# Changing a nanobody against a MafI family immunity protein

The target is a small MafI family immunity protein. Its binding site is mostly helical, with hydrophobic side chains such as Leu27, Phe31 and Leu39 flanked by acidic ones such as Glu30, Asp42 and Glu50.

Target sequence: MYISEVKAELLRLLADSPIASPDVIELVREFVHVGEEGLAFDTLCSSIHEDDLPISRSFYERLVAIAPEVGMEESLDGLEELVREH

Starting nanobody sequence: EVQLLESGGGLVQPGGSLRLSCAASGRTSSIREMGWFRQAPGKGREFVATIYLNIDRTYYGDSVKGRFTISRDNSKNTAYLQMNSLRAEDTAVYYCAADRYPLPPGKTLDDSTYWGQGTQVTVSS

This is the structural model for those sequences.
């Protein structure tokens, strides 16, 4: 997967996410902009986990797919428990 | 909730070394970043160093770069600050900080950053 595709998917994941905090949204965008895709992903995942934000199965599967591309599989810990089937 | 306990401060001669420790307890699995700030009397709080726990990347303030090294143990519950070539200007209270998600180096947020009580470092002849 090309780095430009990784950056675009991270920004789409952020936009599709349940994250509402303007501060967190700006942090993730800043990390993507400066080429810290791993930190962007970790911030995205940790925000969802810490606020117990529900996510869809398809959203979770997108996180799983991108995690190895940014070397951050560890960021997924605890997120599957937040999946809500609708 | 996270509690942070700093240790390792003290009195040291110029050119000497100290190693600070910050032990985290409570909900430590939520911590993504640990770092150090310092405050000298009559001055504002200054960023010293930070480590991002999941990516193991470090950043340093300009005044300490090349002299200080931040690290962590395998459990990611303890951060260390190795301070070498200490100068009088390094005299301050050193505060450990921890964050639930990564922040840009030196940034803190009131509702996500946990603070220790501080440990005094004094560099004097």

Residues are numbered sequentially along each chain, not by an antibody scheme. Every structure and every shift in binding described here was computed, and none was measured.

In the starting design, the binder's CDR3 loop laid Tyr101, Pro102, Leu103 and Pro104 across the target's hydrophobic patch. From CDR2, Tyr52 rested on target Leu39, while binder Arg27, Arg32, Arg57 and Arg100 formed salt bridges with surrounding acids. Each new design was built on the running best and compared with it.

## Tyrosine 52 to asparagine and asparagine 54 to histidine

According to the model, this pair of CDR2 changes likely diminished binding. Tyr52 had covered target Leu39, and Asn54 had hydrogen-bonded to target Asp42. The variant could not be placed reliably, and either change might have been responsible.

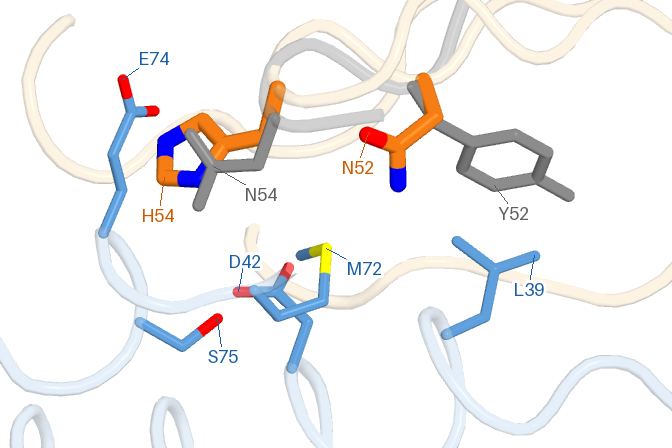
Tyrosine 52 to asparagine and asparagine 54 to histidine near target Leu39 and Asp42, with old side chains gray, new ones orange and target residues blue. Here and below, any dashes link polar atoms that lie close in one sampled model; only those that persist from model to model count as bonds in the text.

## Proline 102 to serine and serine 112 to tyrosine

With these CDR3 changes introduced, predicted affinity fell. Pro102 had nestled among target Phe31, Leu39, Asp42 and Thr43, whereas Ser112 had no lasting contact. No dependable pose emerged. A small polar serine may cover that surface poorly, though its effect was not isolated.

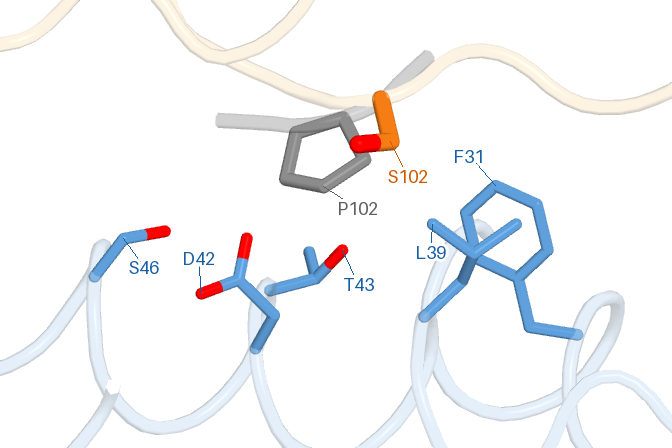
Proline 102 to serine near target Phe31, Leu39, Asp42 and Thr43.

## Serine 30 to arginine

This CDR1 change rendered the binder neither more nor less potent in the model. Ser30 had only grazed target Glu50, while arginine formed a salt bridge with it and leaned on target His49. Binder Pro104 also reached target Glu30, but framework Lys76 lost its salt bridge to target Glu74, so gains and losses may have cancelled. The starting design remained the running best.

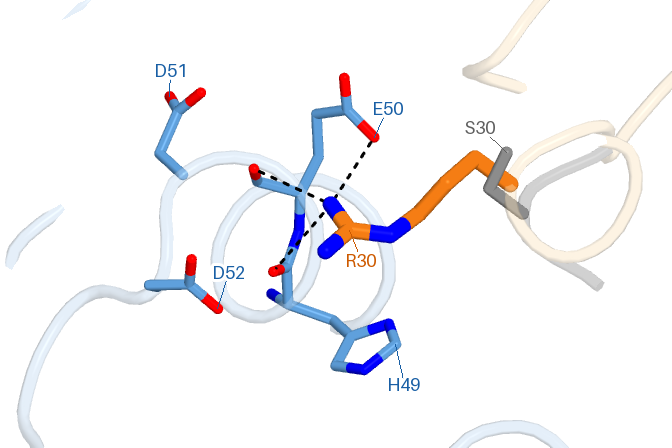
Serine 30 to arginine near target His49 and Glu50.

## Isoleucine 55 to threonine and tyrosine 59 to arginine

In the presence of these CDR2 changes, modelled binding appeared diminished. Ile55 had lain against target Met72, and Tyr59 had hydrogen-bonded to target Glu36. The variant's placement was uncertain, and the two effects could not be separated.

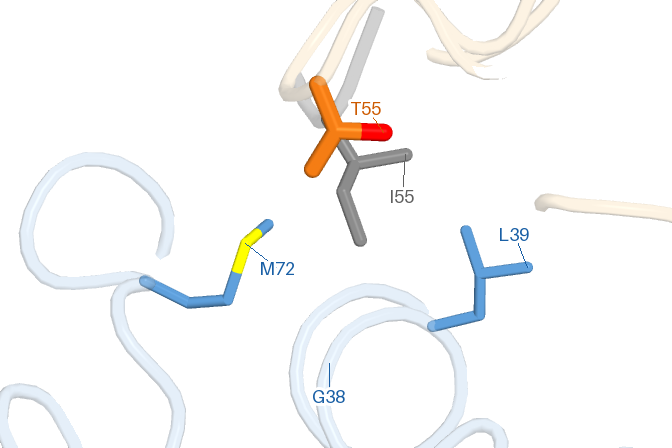
Isoleucine 55 to threonine near target Leu39 and Met72, with the variant laid onto the earlier design's pose.

## Proline 102 to lysine and threonine 108 to tyrosine

This CDR3 variant was expected to bind more weakly than the running best. Thr108 had made no stable contact, while lysine brought a charge to a position facing target Phe31 and Leu39. That mismatch was a plausible cause, but the model settled on no pose that could confirm it.

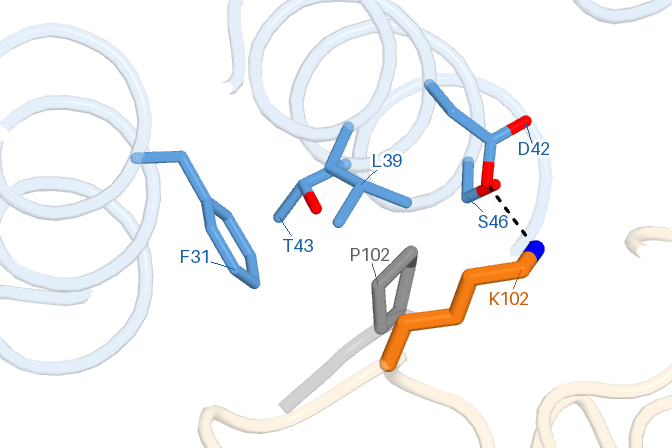
Proline 102 to lysine near target Phe31, Leu39 and Asp42.

## Tyrosine 52 to arginine

This change greatly weakened predicted binding, and left the complex without a trustworthy arrangement. Although the target is acidic, this CDR2 position faced its hydrophobic Leu39, which a flexible, charged chain probably suits less than tyrosine does.

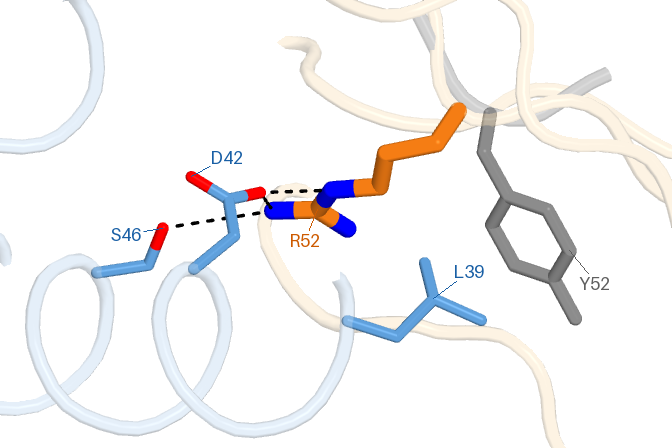
Tyrosine 52 to arginine near target Leu39 and Asp42.

## Leucine 109 to serine

By the model's account, this CDR3 change likely reduced binding. Leu109 had merely brushed target Asp23 and Leu27, yet the variant had no clear pose. Such light contacts hardly explain the loss; the leucine may also have supported its own loop.

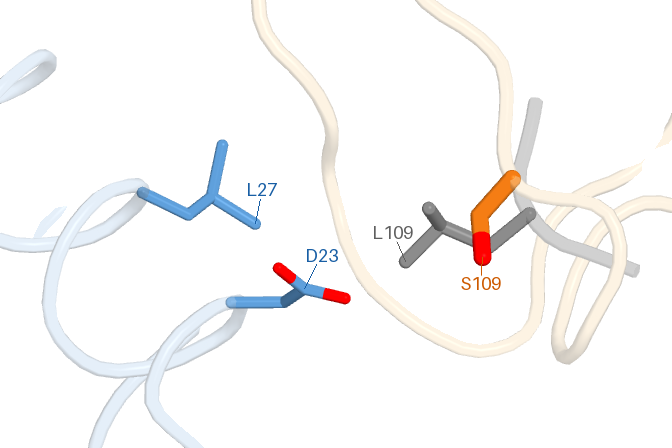
Leucine 109 to serine near target Asp23 and Leu27.

## Tyrosine 101 to glutamine

With glutamine at this CDR3 position, computed affinity dropped. The tyrosine ring had spread over target Val24, Thr43 and Ser46. The variant could not be positioned with confidence, perhaps because glutamine lacks that broad, flat face.

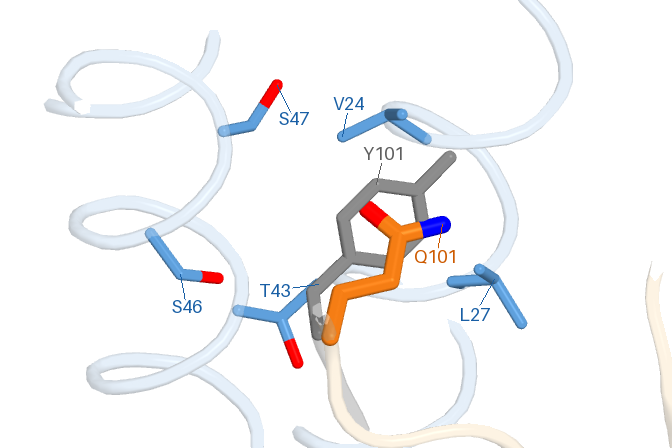
Tyrosine 101 to glutamine near target Val24, Thr43 and Ser46.

## Proline 104 to valine

This change made the binder far less potent in the prediction. Pro104 had rested on target Leu27, and no reliable pose survived its replacement. Since valine is also hydrophobic, proline's compact ring and its restraint of the CDR3 backbone probably mattered.

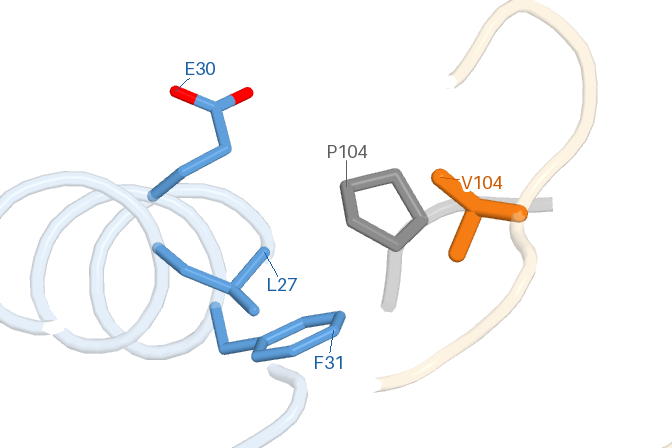
Proline 104 to valine near target Leu27, Glu30 and Phe31.

## Serine 30 to arginine and aspartate 111 to glycine

With both changes present, modelled binding appeared enhanced. Arg30 again paired with target Glu50 and now hydrogen-bonded to target His49, including its backbone, while binder Pro104 reached target Glu30. Position 111, in CDR3, held no steady contact before or after.

Because arginine alone had been neutral, the glycine seemed to contribute indirectly, perhaps by relaxing the loop or removing a negative charge that an acidic target would repel. Both changes were carried forward into the new running best.

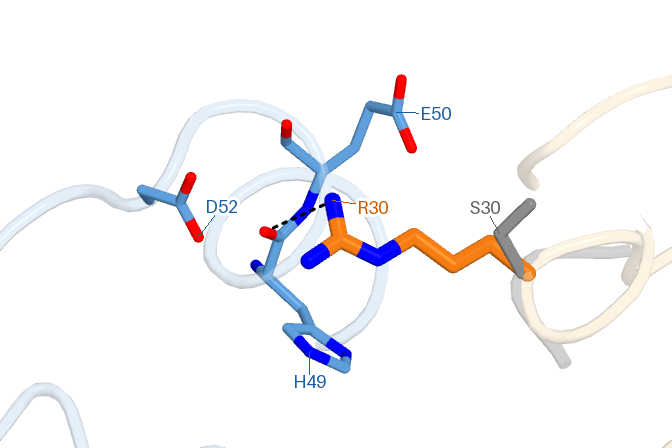
Serine 30 to arginine near target His49 and Glu50.

## Arginine 30 to asparagine

This variant was predicted to show weaker binding than the running best. Asparagine hydrogen-bonded to target Glu50 but gave up the salt bridge and the bonds to target His49. Binder Pro104 also slipped off target Glu30 and Phe31. Arginine's reach and charge apparently suited this design better.

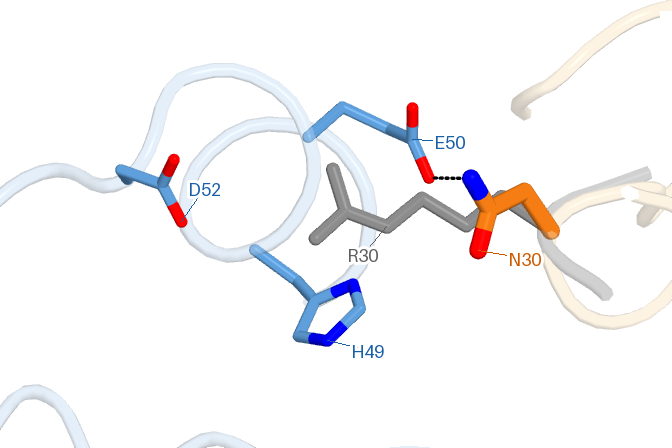
Arginine 30 to asparagine near target His49 and Glu50.

## Tyrosine 52 to phenylalanine

This change weakened computed binding. Phenylalanine sat on target Leu39 just as tyrosine had, so the contacts did not explain the result. The missing hydroxyl may have played a role that they did not reveal.

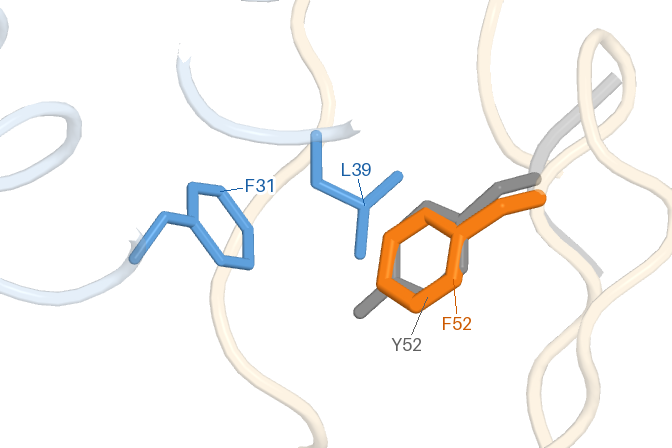
Tyrosine 52 to phenylalanine near target Phe31 and Leu39.

## Lysine 107 to arginine

The model indicated that this CDR3 change likely enhanced binding. Lysine had lain against target Leu27, whereas arginine formed a salt bridge with target Glu30. Its broad guanidinium group pairs well with carboxylates, which presumably outweighed binder Tyr101 losing touch with target Leu27. Arg107 joined the running best.

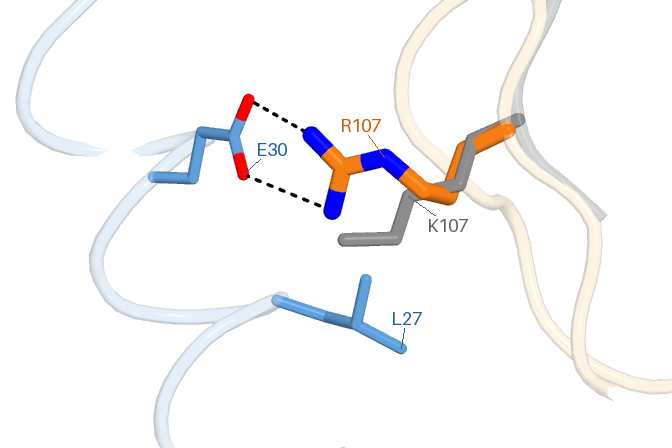
Lysine 107 to arginine near target Leu27 and Glu30.

## Proline 104 to histidine

With histidine introduced, predicted affinity fell sharply. Pro104 had by then fitted against target Leu27, Glu30 and Phe31, and the variant found no convincing pose. As with valine, the result suggested that the loop depended on proline's shape.

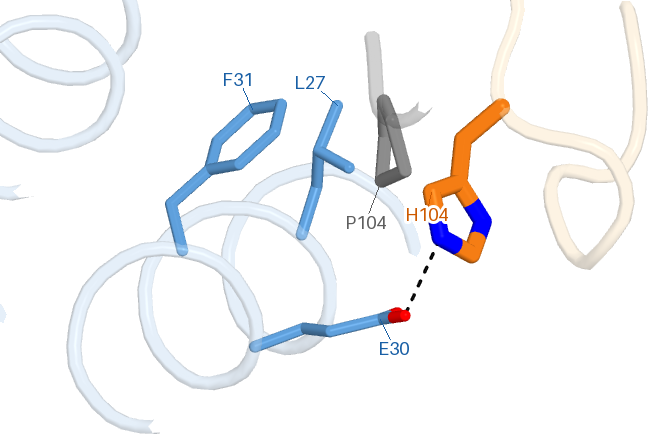
Proline 104 to histidine near target Leu27, Glu30 and Phe31.

## Proline 102 to lysine

On its own, this change left the binder less potent in the model. Lysine kept target Leu39 and formed a salt bridge with target Asp42, but lost proline's contacts with Phe31 and Thr43. Binder Arg32 lost its own bridge to Asp42, so one ion pair seemed simply to displace another. Binder Ile55 and Tyr59 also let go of target Leu39 and Glu36, respectively.

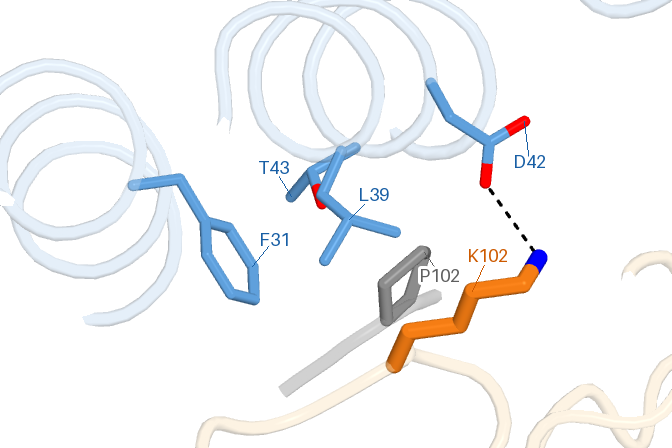
Proline 102 to lysine near target Phe31, Leu39, Asp42 and Thr43.

## Proline 102 to phenylalanine

In the presence of this change, modelled binding appeared greatly enhanced. The ring lay against target Phe31, Leu39 and Asp42, and binder Arg32 now pressed against Asp42 too. This came despite losing the packing and backbone hydrogen bond with target Thr43, Arg32's bond to target Ser46, and binder Ile55's contacts with target Leu39 and Met72. A large aromatic side chain probably filled the hydrophobic patch better than proline, serine or lysine could. Phe102 was carried forward.

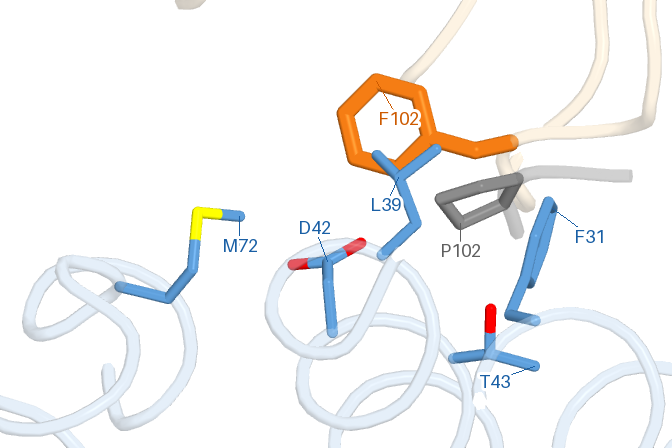
Proline 102 to phenylalanine near target Phe31, Leu39 and Asp42.

## Asparagine 54 to valine

This CDR2 variant was expected to bind on par with the running best. By this stage Asn54 only skimmed target Glu74. Valine settled against that residue, but a nonpolar group presumably gains little beside an acid, and the change was not kept.

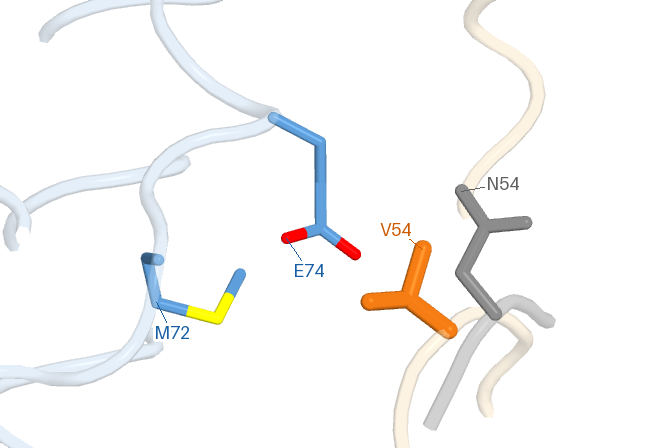
Asparagine 54 to valine near target Met72 and Glu74.

## What this target wants from a binder

The best design combined serine 30 to arginine, proline 102 to phenylalanine, lysine 107 to arginine and aspartate 111 to glycine. It was predicted to bind far better than the starting design, with a confidently modelled interface.

Final nanobody sequence: EVQLLESGGGLVQPGGSLRLSCAASGRTSRIREMGWFRQAPGKGREFVATIYLNIDRTYYGDSVKGRFTISRDNSKNTAYLQMNSLRAEDTAVYYCAADRYFLPPGRTLDGSTYWGQGTQVTVSS

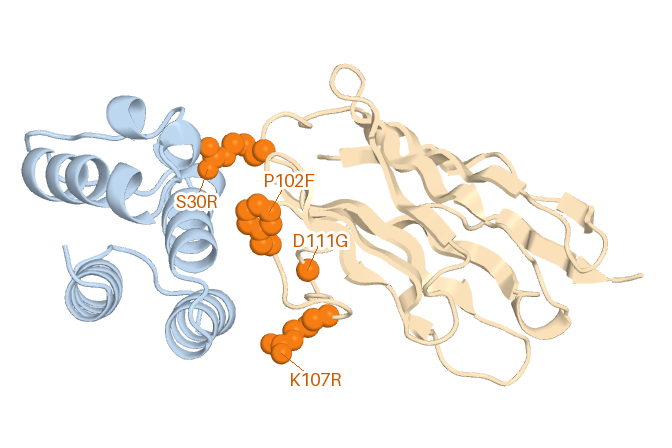
The whole final complex, with the target pale blue, the binder pale orange and the side chains that differ from the start as orange spheres.

The predictions favored a core of rings. Binder Phe102 covered target Phe31 and Leu39, Tyr101 lay over target Val24, Thr43, Ser46 and Ser47, and Leu103 and Pro104 met target Leu27. Tyrosine was preferred at binder position 52, against target Leu39, and leucine at 109, beside target Asp23.

Around that core, they favored arginines. Binder Arg32, Arg57, Arg100 and Arg107 paired with target Asp42, Glu36, Glu50 and Glu30, respectively. Binder Arg30, helpful when accompanied by Gly111, ended up against target His49, hydrogen-bonding to target Ser46 and the backbone of Asp77.

The predictions argued against positive charge at binder positions 52 and 102, against polar replacements for Tyr101 or Leu109, and above all against replacing Pro104. Despite the target's many acids, they favored keeping charge at the rim and snug, uncharged packing at the center.